Side-chain changes in an antibody Fv against glycine cleavage system protein H

The target is glycine cleavage system protein H from Streptomycetaceae: MANIPTDRRYADTGEWARWESDGSVTVGFSAPLAKAEDSRDEMLVLVLPEVGRTVRAEEEVDGWESVLRAGQYHSPVGGQVTAVNQQVSEDPGYISFDPYEVWIFKIKPSSRTDFDDLQDAAAYTAYIAEPE

The starting Fv, numbered sequentially along each chain, is: VH: DVQLQESGPSLVKPSQTLSLTCSVTGDSLTGEMRSWIRKFPGNRLEYMGYVSAMGRTLYNPSLKSRISITRDTSKNQYYLDLNSVTTEDTATYYCANGNLDYWGQGTLVTVSA VL: DIVLTQSPATLSVTPGNSVSLSCRASQSVYTSLHWYQQKSHESPRLLIKATSELVSGIPSRFSGSGSGTDFTLSINSVETEDFGMYFCQQSLGNLLTFGGGTKLEIK

A model of the two together, with the target as the first chain:
């Protein structure tokens, strides 16, 4: 059973969002988004947003690739991107091994409402356990 | 069976462009990322770069703007171009799938005046 | 770049004896470390993936262990067909890198 941290909230698409004490929001990938069943399918490509970009809640930010899979990721909240994790671009495999310890970008949120609408850990745990 | 095979010239003069082709059979070219690797005299391997399933490229910084990896999905082939070669580019060149499970036979390219 | 350092550079062994080959990474690669064999006039062949997963068709005398920065390829009861070059390779970073290799030769 995967441990789902309780200090953050989760989008249906698998991104996590943590509200920081300074009012910013840190965004990363949950294990269901970041990990593959195949031991060789680590994340190899992650395209980071530009700092200063404005996004809406649920807006597609950009894409990622592993050896066998490709997909997109979204911003869980609306706001302006204030930082990106450049180490992740150079070594994206960290996401596959430490998804809850590796952040992707930070955002100055437009409102608290977007964050409050995200799933808490218990709801997300139930959500990912559903068949299909 | 997946098979990869390199083809191209075995001798290239300094300052010219080294151009190689990898032909892929038994798999769709866009099914996964595709790589180029070379082995220098003295048995050192260098990962040169890839083209991903979605068409993105990543190149070894040591090759900077000299390298280009492209593909032609209609021919199920992908290509290596290495510009401005020197004798230090003499190596056996391999194409491989992205996780390096399947390798071509390799082709020796000698850079010599 | 993640640098992989293999030791020893050359290892001489009498067939039937066991050996261990070392690979050290300049930073943690978790378990994202793979081992290849390359015999004379052949292309590299994957032996071990993800530190310890034996590839289908590879003899069980090969095994891998380690994590983080320190990795070992072990060959129990070396056979004459095992002589050649051995490389480690990491896939944690976006740039794949290889170790410098260990030559396994007959004593």
């Amino acid at each position: 059973m995967a441990n789902i941290p309780t200090d953050r909230r989760y989008a249906d698409t698998g991104e996590w969002a943590r509200w920081e004490s300074d009012g910013s929001v840190t965004v990363g990938f949950s294990a269901p988004l970041a990990k593959a069943e195949d031991s060789r399918d680590e994340m190899l490509v992650l395209v980071l947003p530009e700092v200063g970009r404005t996004v809406r809640a649920e807006e597609e930010v950009d894409g990622w690739e592993s050896v066998l899979r490709a997909g997109q990721y979204h911003s869980p909240v609306g706001g302006q991107v204030t930082a990106v994790n450049q180490q992740v671009s150079e070594d994206p495999g960290y996401i596959s091994f430490d998804p809850y310890e590796v952040w992707i970008f930070k955002i100055k949120p437009s409102s608290r409402t977007d964050f409050d609408d995200l799933q808490d850990a218990a709801a997300y745990t139930a959500y990912i356990a559903e068949p299909e | 069976d997946v098979q990869l095979q390199e083809s191209g010239p075995s001798l290239v003069k300094p300052s010219q462009t080294l151009s190689l082709t990898c032909s892929v059979t038994g798999d769709s070219l866009t099914g996964e990322m595709r790589s180029w690797i070379r082995k220098f005299p003295g048995n050192r391997l260098e990962y040169m770069g890839y083209v991903s399933a979605m068409g993105r490229t990543l190149y070894n910084p040591s090759l900077k703007s000299r390298i280009s990896i492209t593909r032609d999905t209609s021919k199920n082939q992908y290509y290596l171009d290495l510009n401005s070669v020197t004798t230090e580019d003499t190596a056996t060149y391999y194409c491989a799938n992205g996780n390096l499970d399947y390798w071509g036979q390799g082709t020796l390219v000698t850079v010599s005046a | 770049d993640i640098v992989l350092t293999q030791s020893p550079a050359t290892l001489s062994v009498t067939p039937g004896n066991s050996v261990s080959l070392s690979c050290r990474a300049s930073q943690s690669v978790y378990t994202s470390l793979h081992w290849y064999q390359q015999k004379s006039h052949e292309s590299p062949r994957l032996l071990i993936k993800a530190t310890s997963e034996l590839v289908s068709g590879i003899p069980s005398r090969f095994s891998g262990s380690g994590s983080g920065t320190d990795f070992t390829l072990s060959i129990n009861s070396v056979e004459t067909e095992d002589f050649g070059m051995y490389f480690c390779q990491q896939s944690l970073g976006n740039l794949l890198t290889f170790g410098g290799g260990t030559k396994l030769e007959i004593k």

All structures and binding outcomes here are computed predictions, with no experiment behind them.

Is predicted binding increased, decreased or unchanged by VH A53L with VL Q27E/L92D? Greatly decreased. Originally, VH A53 grazes target E65, VL Q27 hydrogen-bonds to target Y94, and VL L92 rests against target G93, Y94 and F97. The variant cannot be placed reliably, so its contacts offer no explanation and no single change can be blamed.

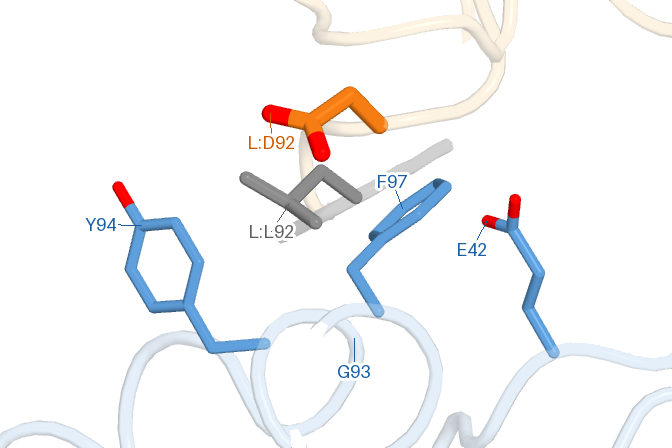
VL L92D is shown near target E42, G93, Y94 and F97, with the old side chain gray, the new one orange and target residues blue. Each close-up shows one of several predicted models, with close polar atoms joined by dashes; the description keeps to bonds found in a majority of the models.

For predicted binding, is VH A53W with VL Y30H/N94S an upgrade or a downgrade? A downgrade. VH W53 reaches target R69 and A70, and VL S94 exchanges a hydrogen bond to target S89 for bonds to L44, E90 and D91. VL H30 still hydrogen-bonds to target D98 but no longer lies against it, a loss that may contribute.

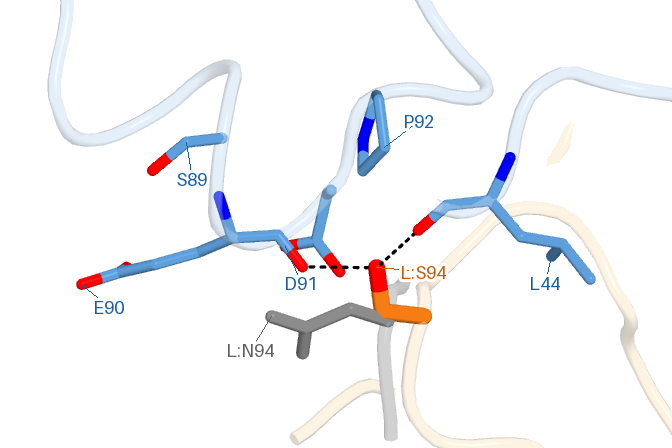
VL N94S is shown with target L44, S89, E90, D91 and P92.

True or false: VH A53I/M54R/R56Y and the running best are predicted to bind about equally? False; the variant is predicted to bind better and replaces the starting design. VH I53 reaches target L68 and R69, while VH R54 adds hydrogen bonds to the backbone of target W64 and G71. Both bond to target E65 through their own backbones. VH Y56 gives up the salt bridge to target E65 to cover V45 and V47. Together, the added nonpolar contact and hydrogen bonds probably outweigh the lost charge pair.

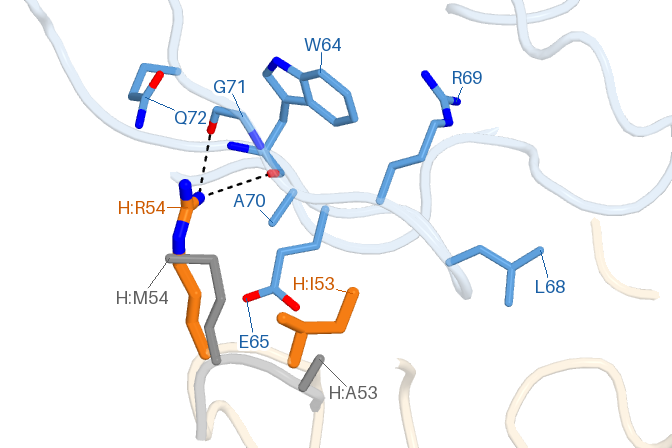
VH A53I/M54R is shown with target W64, E65, L68, R69, A70 and G71.

How does VL S32A/G93S look for binding? Promising: predicted binding improves, and both changes are kept. VL A32 stays against target F97 but loses the hydrogen bond to E42, and VL S93, like the glycine, only brushes target D91. These contacts do not explain the gain.

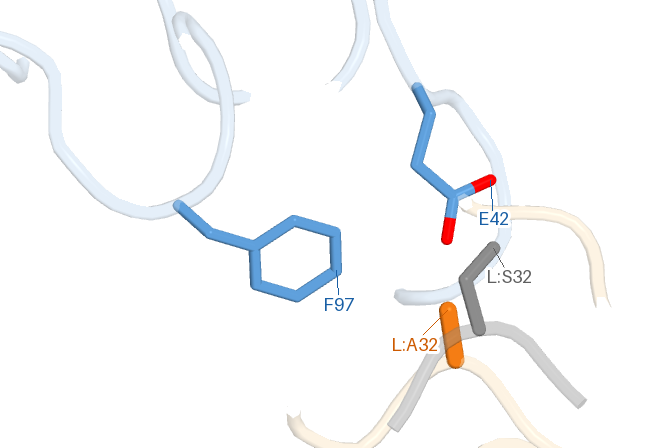
VL S32A is shown with target E42 and F97.

Does VH E32D increase modelled binding, decrease it or leave it unchanged? It is essentially unchanged, so VH E32 stays. Either acidic residue leans on target L68. Elsewhere, VH Y56 gains contact with target E65 while VH R54 loses its bond to target W64, possibly an even trade.

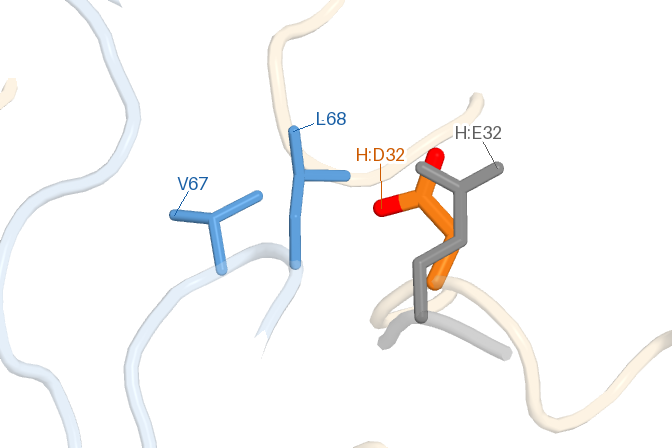
VH E32D is shown with target V67 and L68.

Is VH M33L with VL Y30V an upgrade or a downgrade for predicted binding? A downgrade. VH L33 keeps the backbone hydrogen bond with target V67 but loses methionine's packing against L44 and V67. VL V30 still meets target Y94 and F97 but misses D98, and VL S91 loses a bond to target E42. Shorter reach at either changed position could be responsible.

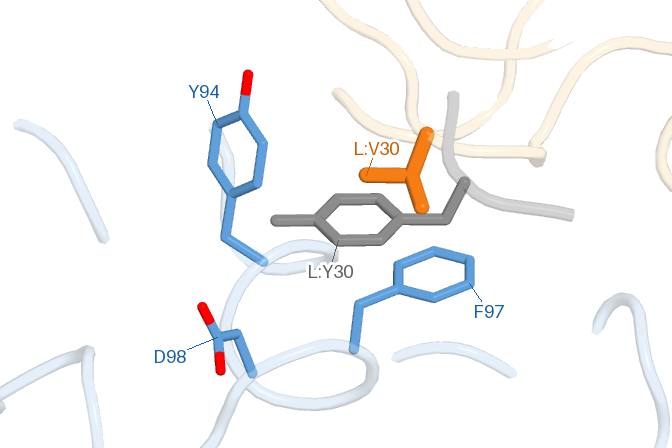
VL Y30V is shown with target Y94, F97 and D98.

True or false: VH M33Q/L100D with VL S93Y matches the running best in expected binding? False; it is expected to bind far worse. Beforehand, VH M33 nestles against target L44 and V67, while VH L100 and VL S93 only skim target R40 and D91, respectively. Polar glutamine may suit that nonpolar patch poorly, but with no dependable model of the complex the cause stays open.

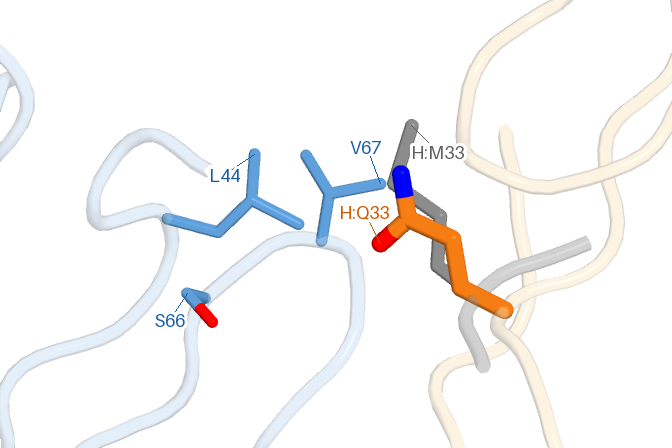
VH M33Q is overlaid on the earlier design's pose beside target L44, S66 and V67.

How does VH I53P look for binding? Poor; predicted binding deteriorates. Isoleucine lies against target L68, R69 and A70 and bonds through its backbone to E65, whereas proline merely grazes E65. Neighbouring VH R54 also loses its hold on target W64 and A70. Proline lacks an amide hydrogen and constrains the backbone, which probably spoils this loop's fit.

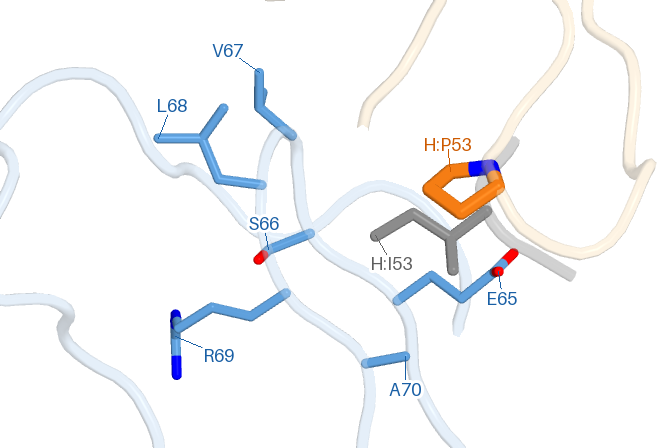
VH I53P is shown with target E65 through A70.

Is computed binding increased, decreased or unchanged by VH N99L with VL V55A? Increased, and the variant becomes the running best. VH L99 retains asparagine's contacts with target R40 and L68 and adds V67, a natural partner for leucine. This plausibly outweighs the hydrogen bonds lost from VL Y36 to target R40 and from VL E53 to target S39. VL position 55 makes no lasting contact in either form, though an indirect contribution remains possible.

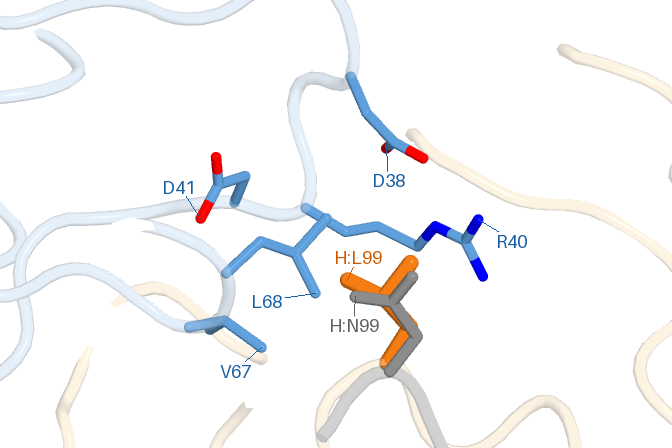
VH N99L is shown with target D38, R40, D41, V67 and L68.

For predicted binding, is VH G31S with VL L92I an upgrade or a downgrade? Neither; it is a sideways move and is not kept. VH position 31 remains at the fringe of target L68, and VL I92 covers target Y94 and F97 much as leucine does.

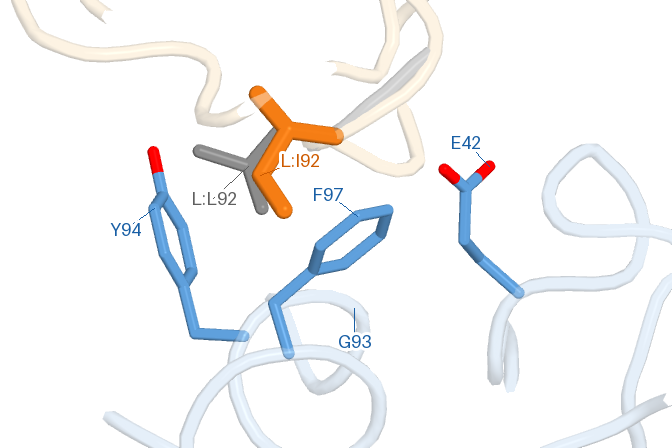
VL L92I is shown with target E42, G93, Y94 and F97.

True or false: VL Y30F/L92S and the running best have about equal modelled binding? True, and the running best stands. VL F30 keeps contact with target Y94, F97 and D98, suggesting that the ring matters more than the hydroxyl. VL S92 lets go of target Y94 and F97 but bonds through its backbone to E42. That bond, and a new one from VH Y50 to the backbone of target L44, may compensate.

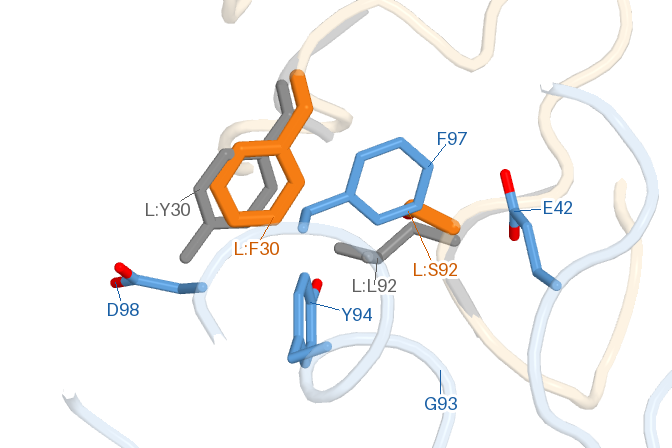
VL Y30F/L92S is shown with target E42, G93, Y94, F97 and D98.

How does VH G31S/E32I with VL L92I look for binding? Poor; predicted binding falls. VH G31S and VL L92I are neutral as a pair, which points to VH E32I. Yet VH I32 adds target V67 to its contact with L68, and VL I92 adds target G93. VL N94 does slip away from target D91, but the contacts give no clear reason for the decline.

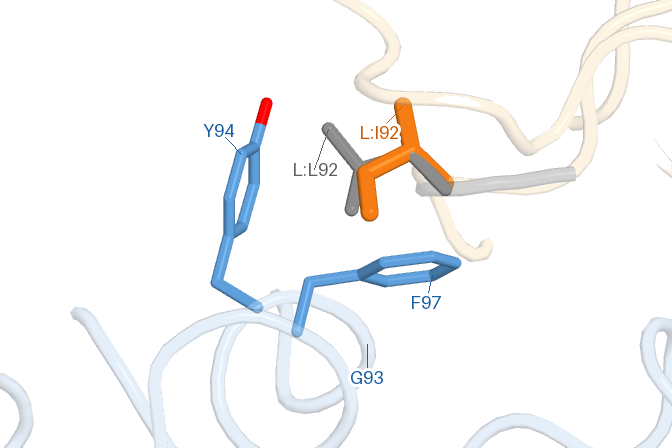
VL L92I is shown with target G93, Y94 and F97.

Does VL L92I alone increase predicted binding, decrease it or leave it unchanged? It is about unchanged, so leucine stays. Both isomers sit against target Y94 and F97, whose rings seem indifferent to where the side chain branches.

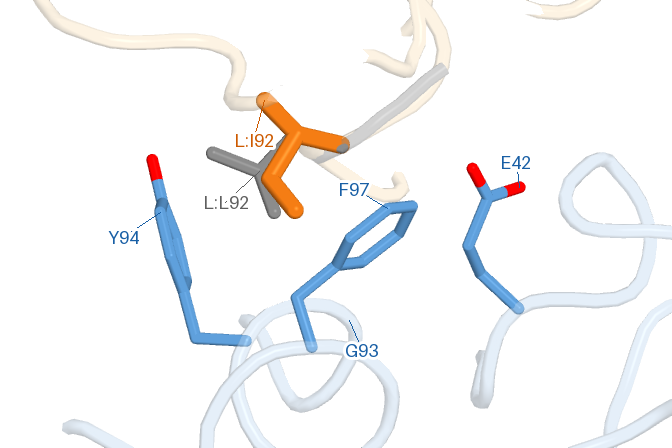
VL L92I is shown beside target E42, G93, Y94 and F97.

Is VH L99R with VL S91V an upgrade or a downgrade for expected binding? A downgrade. VH R99 loses contact with target V67 and brings a positive charge close to target R40. VL V91 touches target E42 but cannot supply serine's hydrogen bond. Charge repulsion and the loss of a polar partner are both plausible costs, and this variant does not separate them.

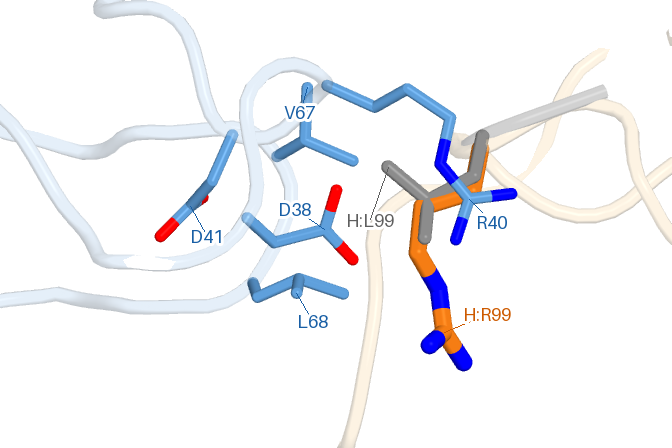
VH L99R is shown with target D38, R40, D41, V67 and L68.

True or false: VH Y56P with VL L92Y/S93K is predicted to bind about as well as the running best? False; the prediction is much worse. VH P56 abandons target V45 and V47, while VL Y92 stays on target Y94 and F97. VL K93 replaces a hydrogen bond to target D91 with a salt bridge, but VL Q27 loses its bond to target Y94, and VL N94 its bonds to target E90 and D91. One new charge pair apparently cannot offset losses on both chains.

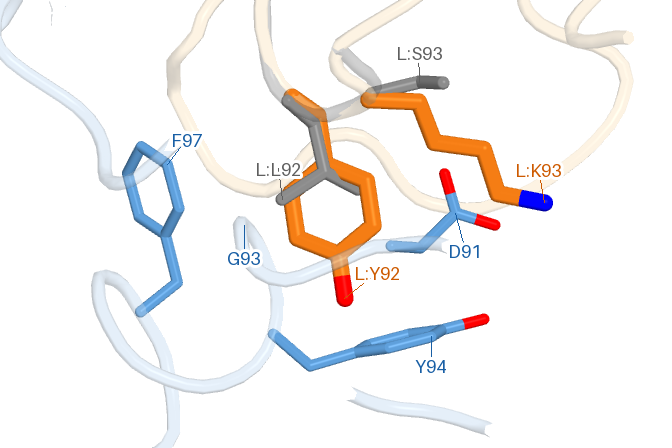
VL L92Y/S93K is shown with target D91, G93, Y94 and F97.

How does VL S93E look for binding? Promising: modelled binding improves, and the change is kept. Serine hydrogen-bonds to target D91, whereas the longer glutamate lies along target D91 and Y94 and hydrogen-bonds to Y94. That fit seems to outweigh the like charge of target D91, the lost backbone bond from VH L99 to target R40, and the lost packing of VL N94 against target L44 and D91.

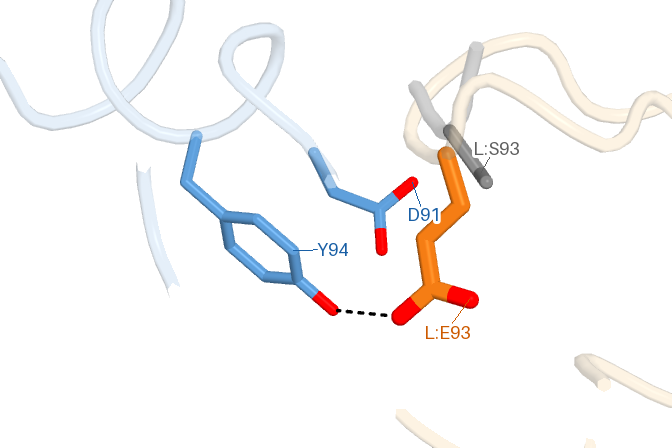
VL S93E is shown with target D91 and Y94.

The overall best design carries VH A53I/M54R/R56Y/N99L and VL S32A/V55A/G93E, and is predicted to bind far better than the start: VH: DVQLQESGPSLVKPSQTLSLTCSVTGDSLTGEMRSWIRKFPGNRLEYMGYVSIRGYTLYNPSLKSRISITRDTSKNQYYLDLNSVTTEDTATYYCANGLLDYWGQGTLVTVSA VL: DIVLTQSPATLSVTPGNSVSLSCRASQSVYTALHWYQQKSHESPRLLIKATSELASGIPSRFSGSGSGTDFTLSINSVETEDFGMYFCQQSLENLLTFGGGTKLEIK

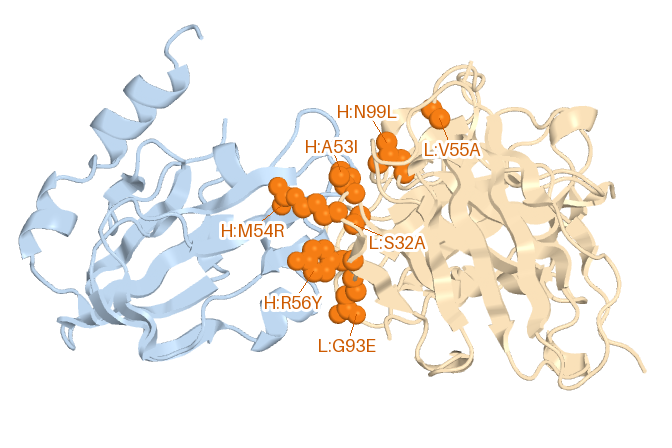
The final complex is shown with the target pale blue, the binder pale orange and side chains that differ from the start as orange spheres.

Against this target, the predictions favor nonpolar cover for target L44, V45, V67 and L68, supplied by VH M33, Y50, I53, Y56 and L99. Around it they favor hydrogen bonds from VH S52, I53 and R54 to target E65, an arginine at VH 54 that reaches the target backbone, and acidic VH D101 opposite target R40. Near target Y94 and F97, they favor an aromatic ring such as tyrosine or phenylalanine at VL 30, a small residue at VL 32 and glutamate at VL 93. VL 92 accepts leucine, isoleucine or, alongside VL Y30F, serine.

The predictions argue against proline at VH 53 and isoleucine in place of the acid at VH 32. Less certainly, because these changes come in groups, they disfavor replacing VH M33, shrinking VL Y30, or placing proline at VH 56, arginine at VH 99 or valine at VL 91. Charge alone is a poor guide here, since predicted binding can improve even when a salt bridge is lost or two acids become neighbours.